# Designing a minibinder against an SMI1/KNR4 family protein

A tyrosine sits in a loop of this target, an SMI1/KNR4 family protein from Bacillales, where both a strand and the helix of a 66-residue minibinder met it. All structures and outcomes here were predicted by computer, with no experimental check.

Target sequence: MYEKELKELIENNSVYKLKGASEITIREIEEKLNVSLPDSYKWILSEYGSVCFYGIDIDGIGLNNTLISVDKTIGWKEYSIPEGYVVVYEPGADWIYCLDTFKMYNGECPVVAWYPGNNYSDREADNLYEFIIDRLDLQKD

Starting binder: GKTYDIEIEFKGKTYSLEAEYYEDEDGPHFRKISEEEFPDEVEDVIEPVFSFLAKQVRHEIERENQ

Predicted structure:
Amino acid sequence: MYEKELKELIENNSVYKLKGASEITIREIEEKLNVSLPDSYKWILSEYGSVCFYGIDIDGIGLNNTLISVDKTIGWKEYSIPEGYVVVYEPGADWIYCLDTFKMYNGECPVVAWYPGNNYSDREADNLYEFIIDRLDLQKD
Amino acid sequence: GKTYDIEIEFKGKTYSLEAEYYEDEDGPHFRKISEEEFPDEVEDVIEPVFSFLAKQVRHEIERENQ
Repeated sequence: MYEKELKELIENNSVYKLKGASEITIREIEEKLNVSLPDSYKWILSEYGSVCFYGIDIDGIGLNNTLISVDKTIGWKEYSIPEGYVVVYEPGADWIYCLDTFKMYNGECPVVAWYPGNNYSDREADNLYEFIIDRLDLQKD
Repeated sequence: GKTYDIEIEFKGKTYSLEAEYYEDEDGPHFRKISEEEFPDEVEDVIEPVFSFLAKQVRHEIERENQ
């Protein structure tokens, strides 16, 4: 779990944050998607709901307590999104960023780029914290 | 389009603005309709925030129409 690091990352680098959600709302997401979410993503949902950065967003719970990640994940089922994937960001490209929750290890799971057109996935990061770091290019000193 | 009151937090300060939601051929948008000017570095984040919120509002509209 990367709570202290995630808090610092989000507070220093995000441009907008929504409102955090209750444990009940987070359990509703897990129940509707029939998955267990990684600890880092649950923490982001509980503290911020969704987070906007320059160049990437992490979608979760939106305005009026809308379950954005649920709605987007269900919406992609007609394109055979793999079981256990949870949509966290749609960049407007040929791929969708998802959590691969069936690959859970020590409370975290990979982030993948899923290509609906041929149902192919690339691992983008070993966990959500590293994914955000990579996309913000913060590891380059 | 519908009008929203938006609060942006930037470096510990809150900036309030009024913006109008609309859609065109390029997708969902917000435009600022309040007249006050903000510091340049706050003005620079308005567009990313507008893009983010416009997608959220569009999502709600599409859900309501189901």

The binder's first strand reached that tyrosine, Tyr16, through a backbone hydrogen bond from Glu7 and a contact from Ile8. Its helix ran from the target's Val15 and Tyr54, past Leu18 and Leu63, to Asp71. Each variant was built on, and compared with, the best design so far, called the working design.

## Asp44Glu

Asp44, in the binder's helix, only grazed the target's Tyr54. Predicted affinity was about the same with glutamate, which kept the charge and made no closer contact. Asp44 stayed.

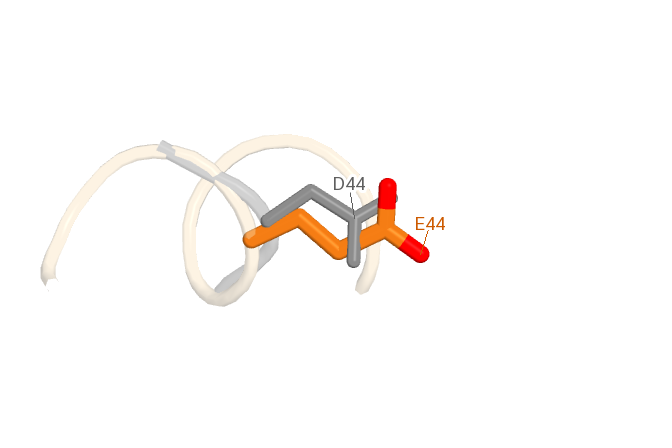
Asp44Glu, with the old side chain gray and the new one orange; target residues, blue in these close-ups, are too distant to appear here. Only one of the repeated predictions is pictured each time, with dashes for its possible hydrogen bonds; a bond that most other predictions lack is treated as absent in the text.

## Val57Thr

The binder's helical Val57 brushed the target's Leu63. Threonine scored level with it and was not kept. This similarly shaped side chain remained peripheral, while contacts elsewhere were both gained and lost.

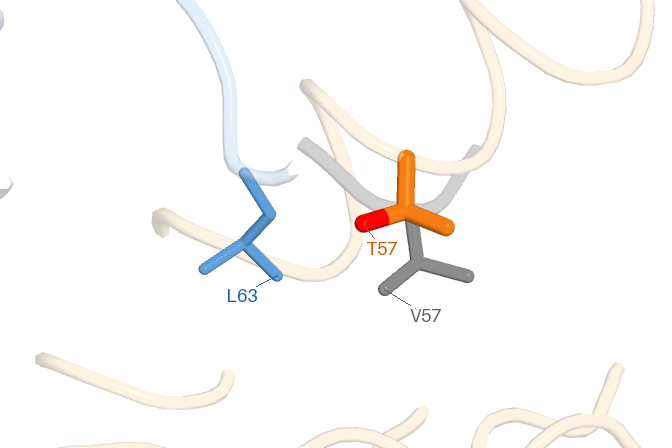
Val57Thr beside the target's Leu63.

## Leu53Gln/His59Tyr/Glu60Val/Arg63Met

Along the binder's helix, Leu53 touched the target's Tyr16, His59 met Thr66 and Ile68 and hydrogen-bonded to Asp71, Glu60 hydrogen-bonded to Asn64, and Arg63 skimmed Thr66 and Asp71. The variant scored below the working design and was dropped. It could not be placed reliably on the target, and no single change can be blamed.

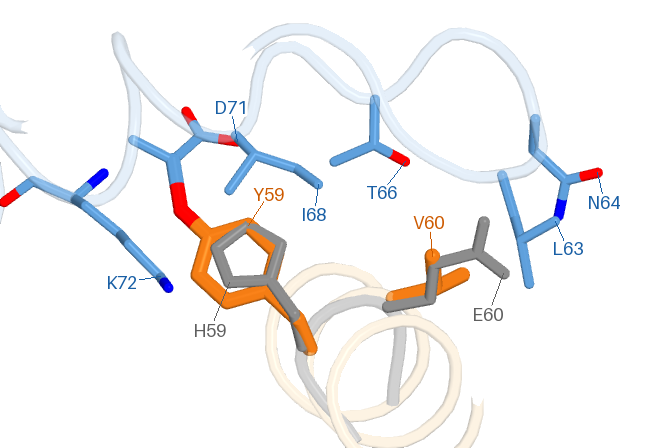
His59Tyr and Glu60Val near the target's Leu63, Asn64, Thr66, Ile68 and Asp71.

## Val49Tyr/Phe52Met/Leu53Phe/Arg63Glu

The binder's Val49, Phe52 and Leu53 all touched the target's Tyr16, and Arg63 lay near Asp71. Predicted affinity was lower, with no dependable binding arrangement, so the set was discarded. Crowding around Tyr16 or repulsion from Asp71 may have contributed.

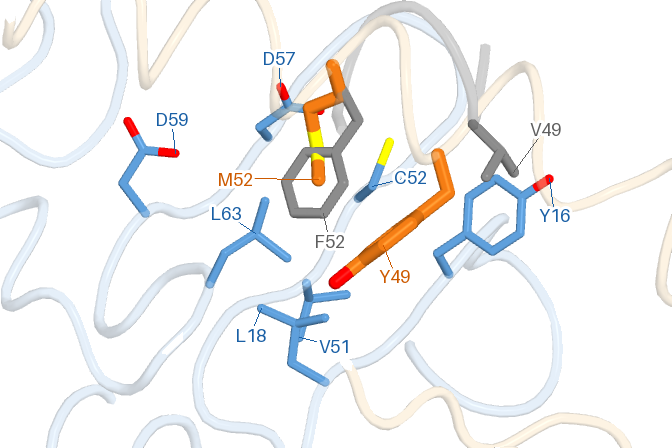
Phe52Met and Val49Tyr with target residues including Tyr16, Leu18 and Cys52.

## Val45Phe/Val49Leu/Phe52Met/Leu53Phe

The binder's Val45 rested on the target's Val15, while Val49, Phe52 and Leu53 gathered around Tyr16. The predicted effect was roughly neutral, and the working design stood.

The binder shifted: Phe45 met the target's Ser14 and Tyr54, Leu49 met Tyr16 and Cys52, Met52 kept Cys52 and Asp57, and Phe53 reached Leu63. New contacts apparently offset the lost hydrogen bonds to Tyr16 and Asp71.

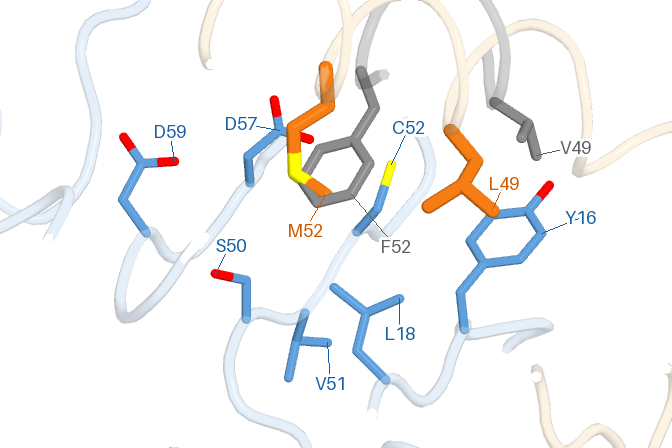
Phe52Met and Val49Leu with target residues including Tyr16, Cys52 and Asp57.

## Phe52His

The binder's Phe52 lay among the target's Tyr16, Leu18, Ser50, Cys52 and Asp57. Histidine had a negative predicted effect and left the binder's placement uncertain. A smaller, more polar ring probably suits this partly greasy patch poorly. Phe52 remained.

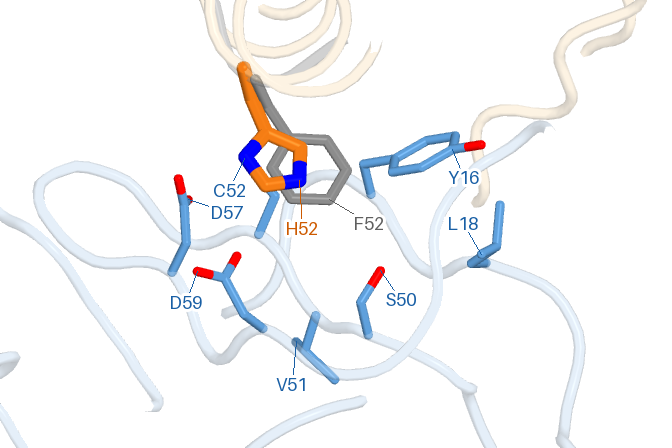
Phe52His amid the target's Tyr16, Leu18, Ser50, Cys52 and Asp57.

## Gln56Ile

One helical turn along, the binder's Gln56 leaned on the target's Leu63. Predicted affinity was higher with isoleucine, which joined the working design. Ile56 touched the target's Leu18, Gly62, Leu63 and Ile68, nonpolar surroundings that likely suit a hydrocarbon side chain better than an amide.

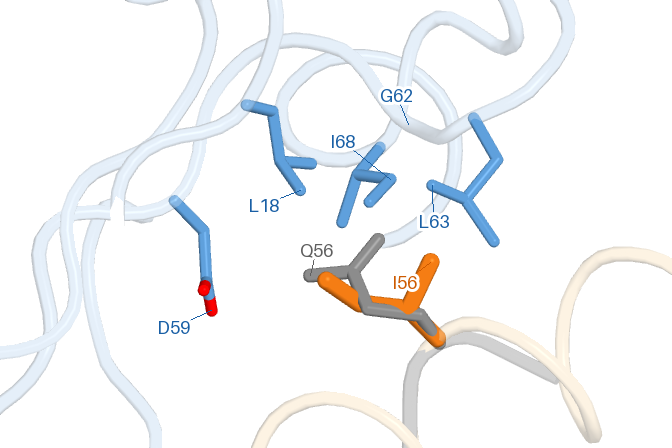
Gln56Ile with the target's Leu18, Gly62, Leu63 and Ile68.

## Glu60Leu

The binder's Glu60 now hydrogen-bonded to the target's Thr66 and the backbone of Leu63. Leucine scored above it and was carried forward.

Leu60 lay against the target's Leu63 and Asn64. The binder's His59 gained contact with Thr66 and Ile68, although Ile56 lost Ile68. Covering the target's leucine may be worth more than hydrogen bonds that compete with water.

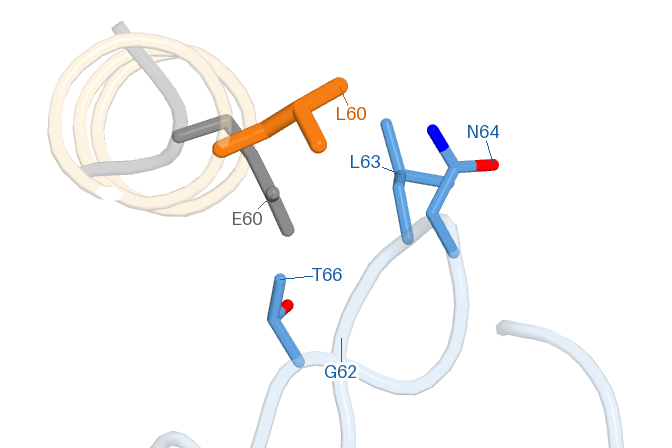
Glu60Leu beside the target's Gly62, Leu63, Asn64 and Thr66.

## Leu60Tyr

The binder's Leu60 covered the target's Leu63 and Asn64. Tyrosine left predicted affinity essentially unchanged. It touched the same residues, suggesting that either side chain supplies enough nonpolar surface. Leucine stayed.

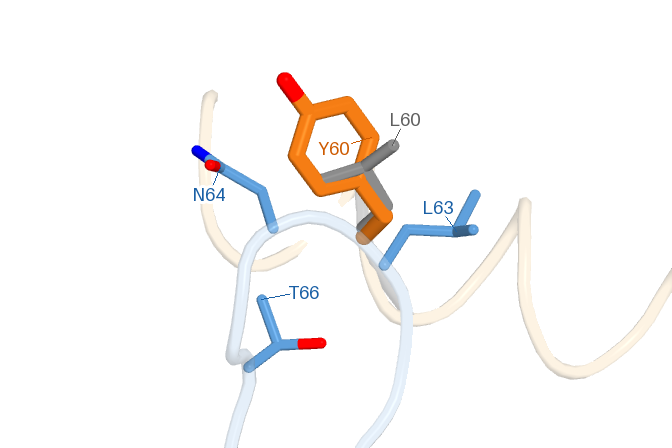
Leu60Tyr beside the target's Leu63, Asn64 and Thr66.

## Val49Ser

Val49, in the binder's helix, touched the target's Val15 and Tyr16. The predicted effect of serine was positive, and it was adopted.

Ser49 touched only Tyr16, but the binder's Glu7 and Ile8 regained their hold on that tyrosine, and Pro48 met Val15 in place of Val45. A smaller side chain may have let the target's loop settle against the strand.

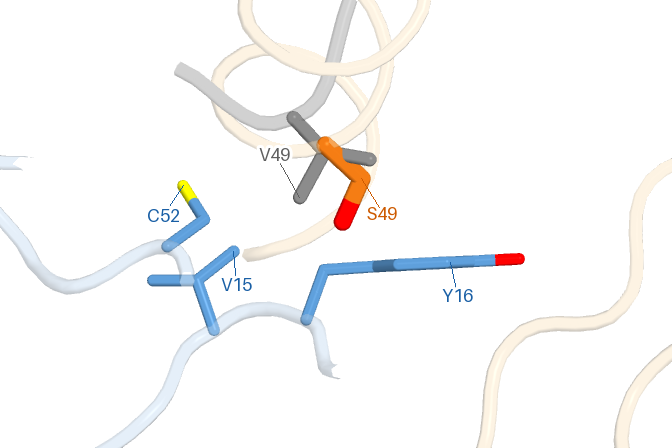
Val49Ser with the target's Val15, Tyr16 and Cys52.

## Ser49Gly

The binder's Ser49 sat against the target's Tyr16. With glycine, predicted affinity was much lower, so serine stayed. Gly49 only skimmed the target's Val15 and Cys52, and the binder's Glu9 came near the target's like-charged Glu11. Removing the side chain probably sacrificed packing and loosened the helix.

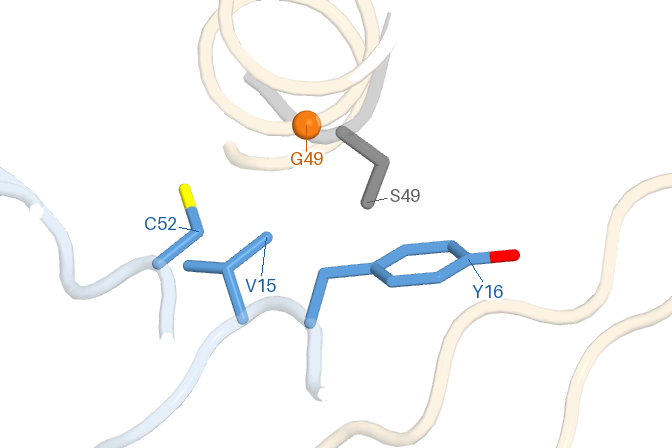
Ser49Gly with the target's Val15, Tyr16 and Cys52.

## Val45Tyr

The binder's helical Val45 now made only glancing contact with the target's Val15 and Tyr54. Tyrosine scored far below the working design and was rejected. No reliable complex emerged. The ring may not fit this arrangement, since the earlier phenylalanine here was tolerated alongside other changes and a shifted binder.

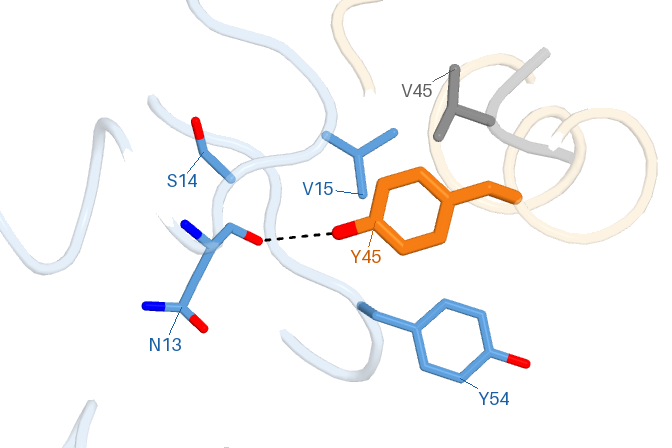
Val45Tyr near the target's Asn13, Ser14, Val15 and Tyr54.

## Pro48Asp

Pro48, in the binder's helix, rested on the target's Val15. Aspartate had a strongly negative predicted effect and was dropped. It touched both Val15 and Tyr54, but holding a charge against these largely nonpolar side chains probably costs it favorable contact with water.

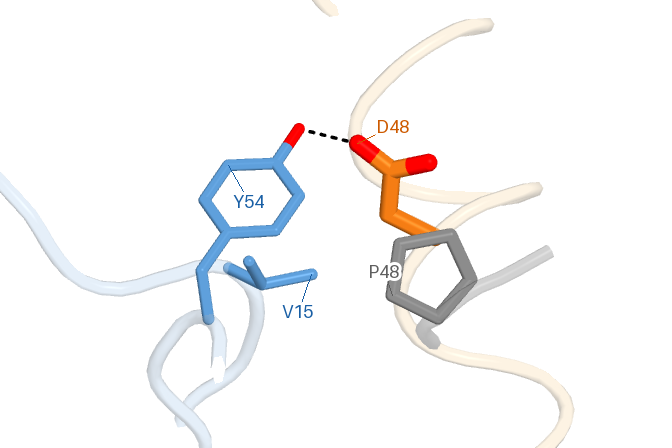
Pro48Asp with the target's Val15 and Tyr54.

## Val45Ile

The binder's Val45 lay at the fringe of the target's Val15 and Tyr54. Isoleucine scored about the same, and its extra carbon brought no firmer contact. Valine was retained.

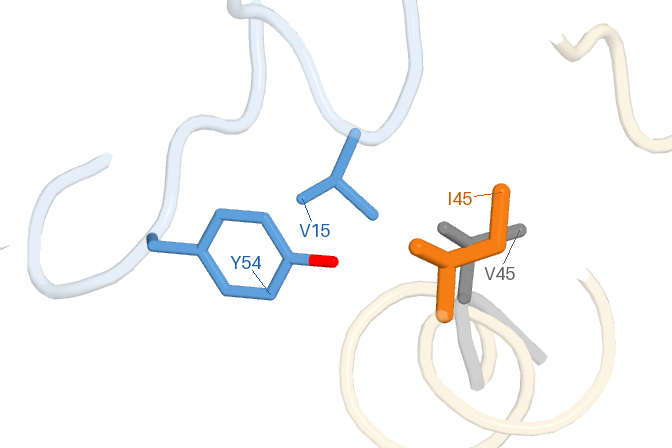
Val45Ile near the target's Val15 and Tyr54.

## Pro48Leu

The binder's Pro48 touched the target's Val15. Predicted affinity hardly moved with leucine, so proline stayed. Leu48 added contact with the target's Tyr54, but the binder's Glu7 lost its hydrogen bond to Tyr16, perhaps cancelling the gain.

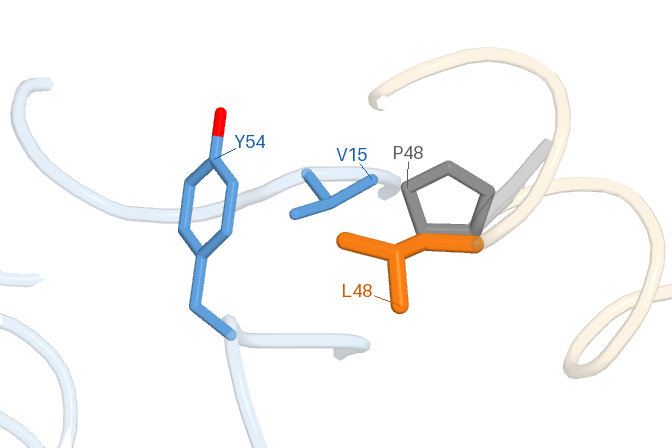
Pro48Leu with the target's Val15 and Tyr54.

## Asp5Glu/Pro39Asp/Pro48Ile/Arg63Lys

The binder's Asp5, in the first strand, and Pro39, in a loop, had no lasting target contacts. Pro48 touched the target's Val15, while Arg63 touched Thr66 and formed a salt bridge with Asp71, close to the target's positive Lys32. This variant scored above the working design and replaced it.

Glu5 and Asp39 stayed out of the interface, Ile48 spanned the target's Val15 and Tyr54, and Ser49 eased away from Tyr16. Lys63 kept the salt bridge and lay against Thr66 and Asp71, without the close approach to Lys32. Better packing or less repulsion could explain the gain, but neither was isolated.

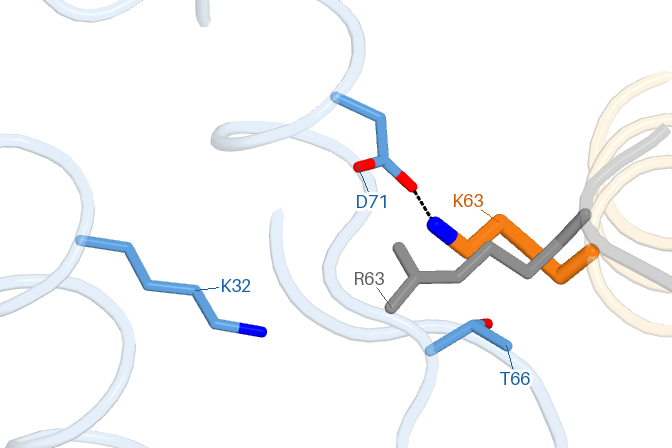
Arg63Lys with the target's Lys32, Thr66 and Asp71.

## Glu9Lys

Glu9, in the binder's first strand, just brushed the target's Val15. Reversing its charge had a negligible predicted effect. Lysine was equally peripheral and was not kept.

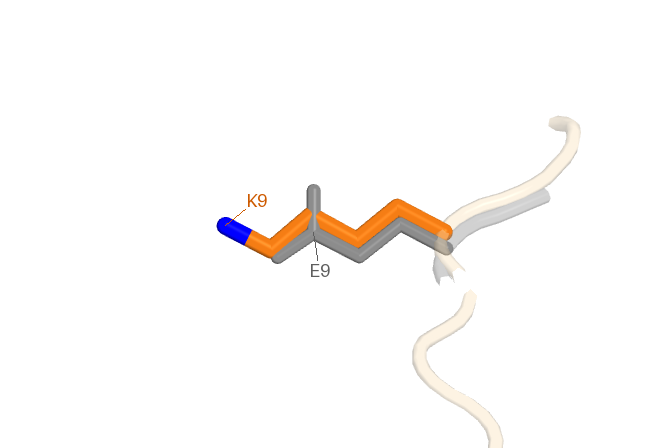
Glu9Lys, with no target residue near enough to be drawn.

## Ser49Trp

The binder's Ser49 now only grazed the target's Val15 and Tyr16. Predicted affinity was far lower with tryptophan, and serine remained.

Trp49 touched both residues and hydrogen-bonded to the backbone of Val15, but the binder's Glu7 and Ile8 lost their contacts with Tyr16. The large ring seems to have gained its own contacts at the strand's expense.

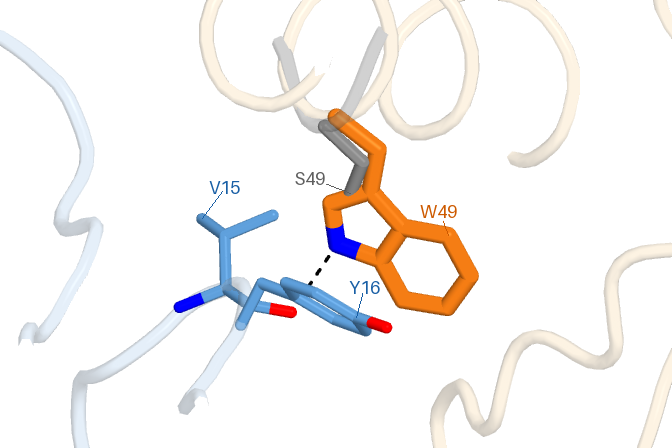
Ser49Trp against the target's Val15 and Tyr16.

## The final design

The best design carried Asp5Glu/Pro39Asp/Pro48Ile/Val49Ser/Gln56Ile/Glu60Leu/Arg63Lys. It scored far above the starting binder, with a confidently predicted interface.

Final binder: GKTYEIEIEFKGKTYSLEAEYYEDEDGPHFRKISEEEFDDEVEDVIEISFSFLAKIVRHLIEKENQ

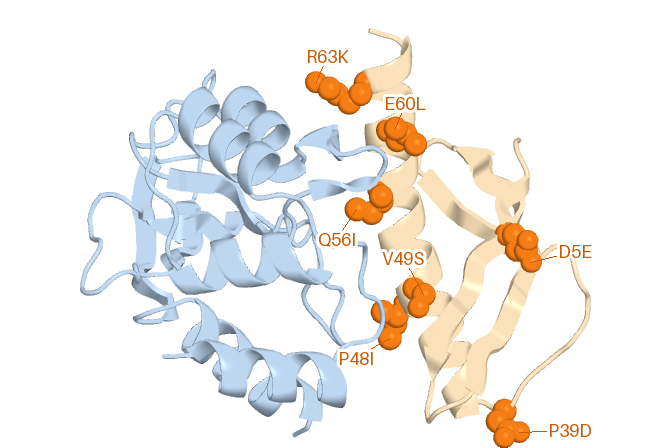
The final complex, with the target pale blue, the binder pale orange and the side chains that differ from the start as orange spheres.

## What this target wants

The predictions favor a binder that holds the target's Tyr16 with both strand and helix, using the backbone of Glu7 and the side chains of Ile8, Phe52 and Leu53. Binder position 49, beside that tyrosine, did best with serine: small, but still bearing a side chain.

Along the helix, they favor nonpolar residues: one such as isoleucine at 48 against the target's Val15 and Tyr54, phenylalanine at 52 over Leu18 and Cys52, isoleucine at 56 against Leu18 and Leu63, and leucine or tyrosine at 60 over Leu63. Farther along, the binder's His59 and Lys63 offer the target's Asp71 a hydrogen bond and a salt bridge, though neither was tested alone.

The predictions argue against tyrosine at binder position 45, aspartate at 48, glycine or tryptophan at 49 and histidine at 52. The changes tried at peripheral positions 9, 44 and 57 made little predicted difference.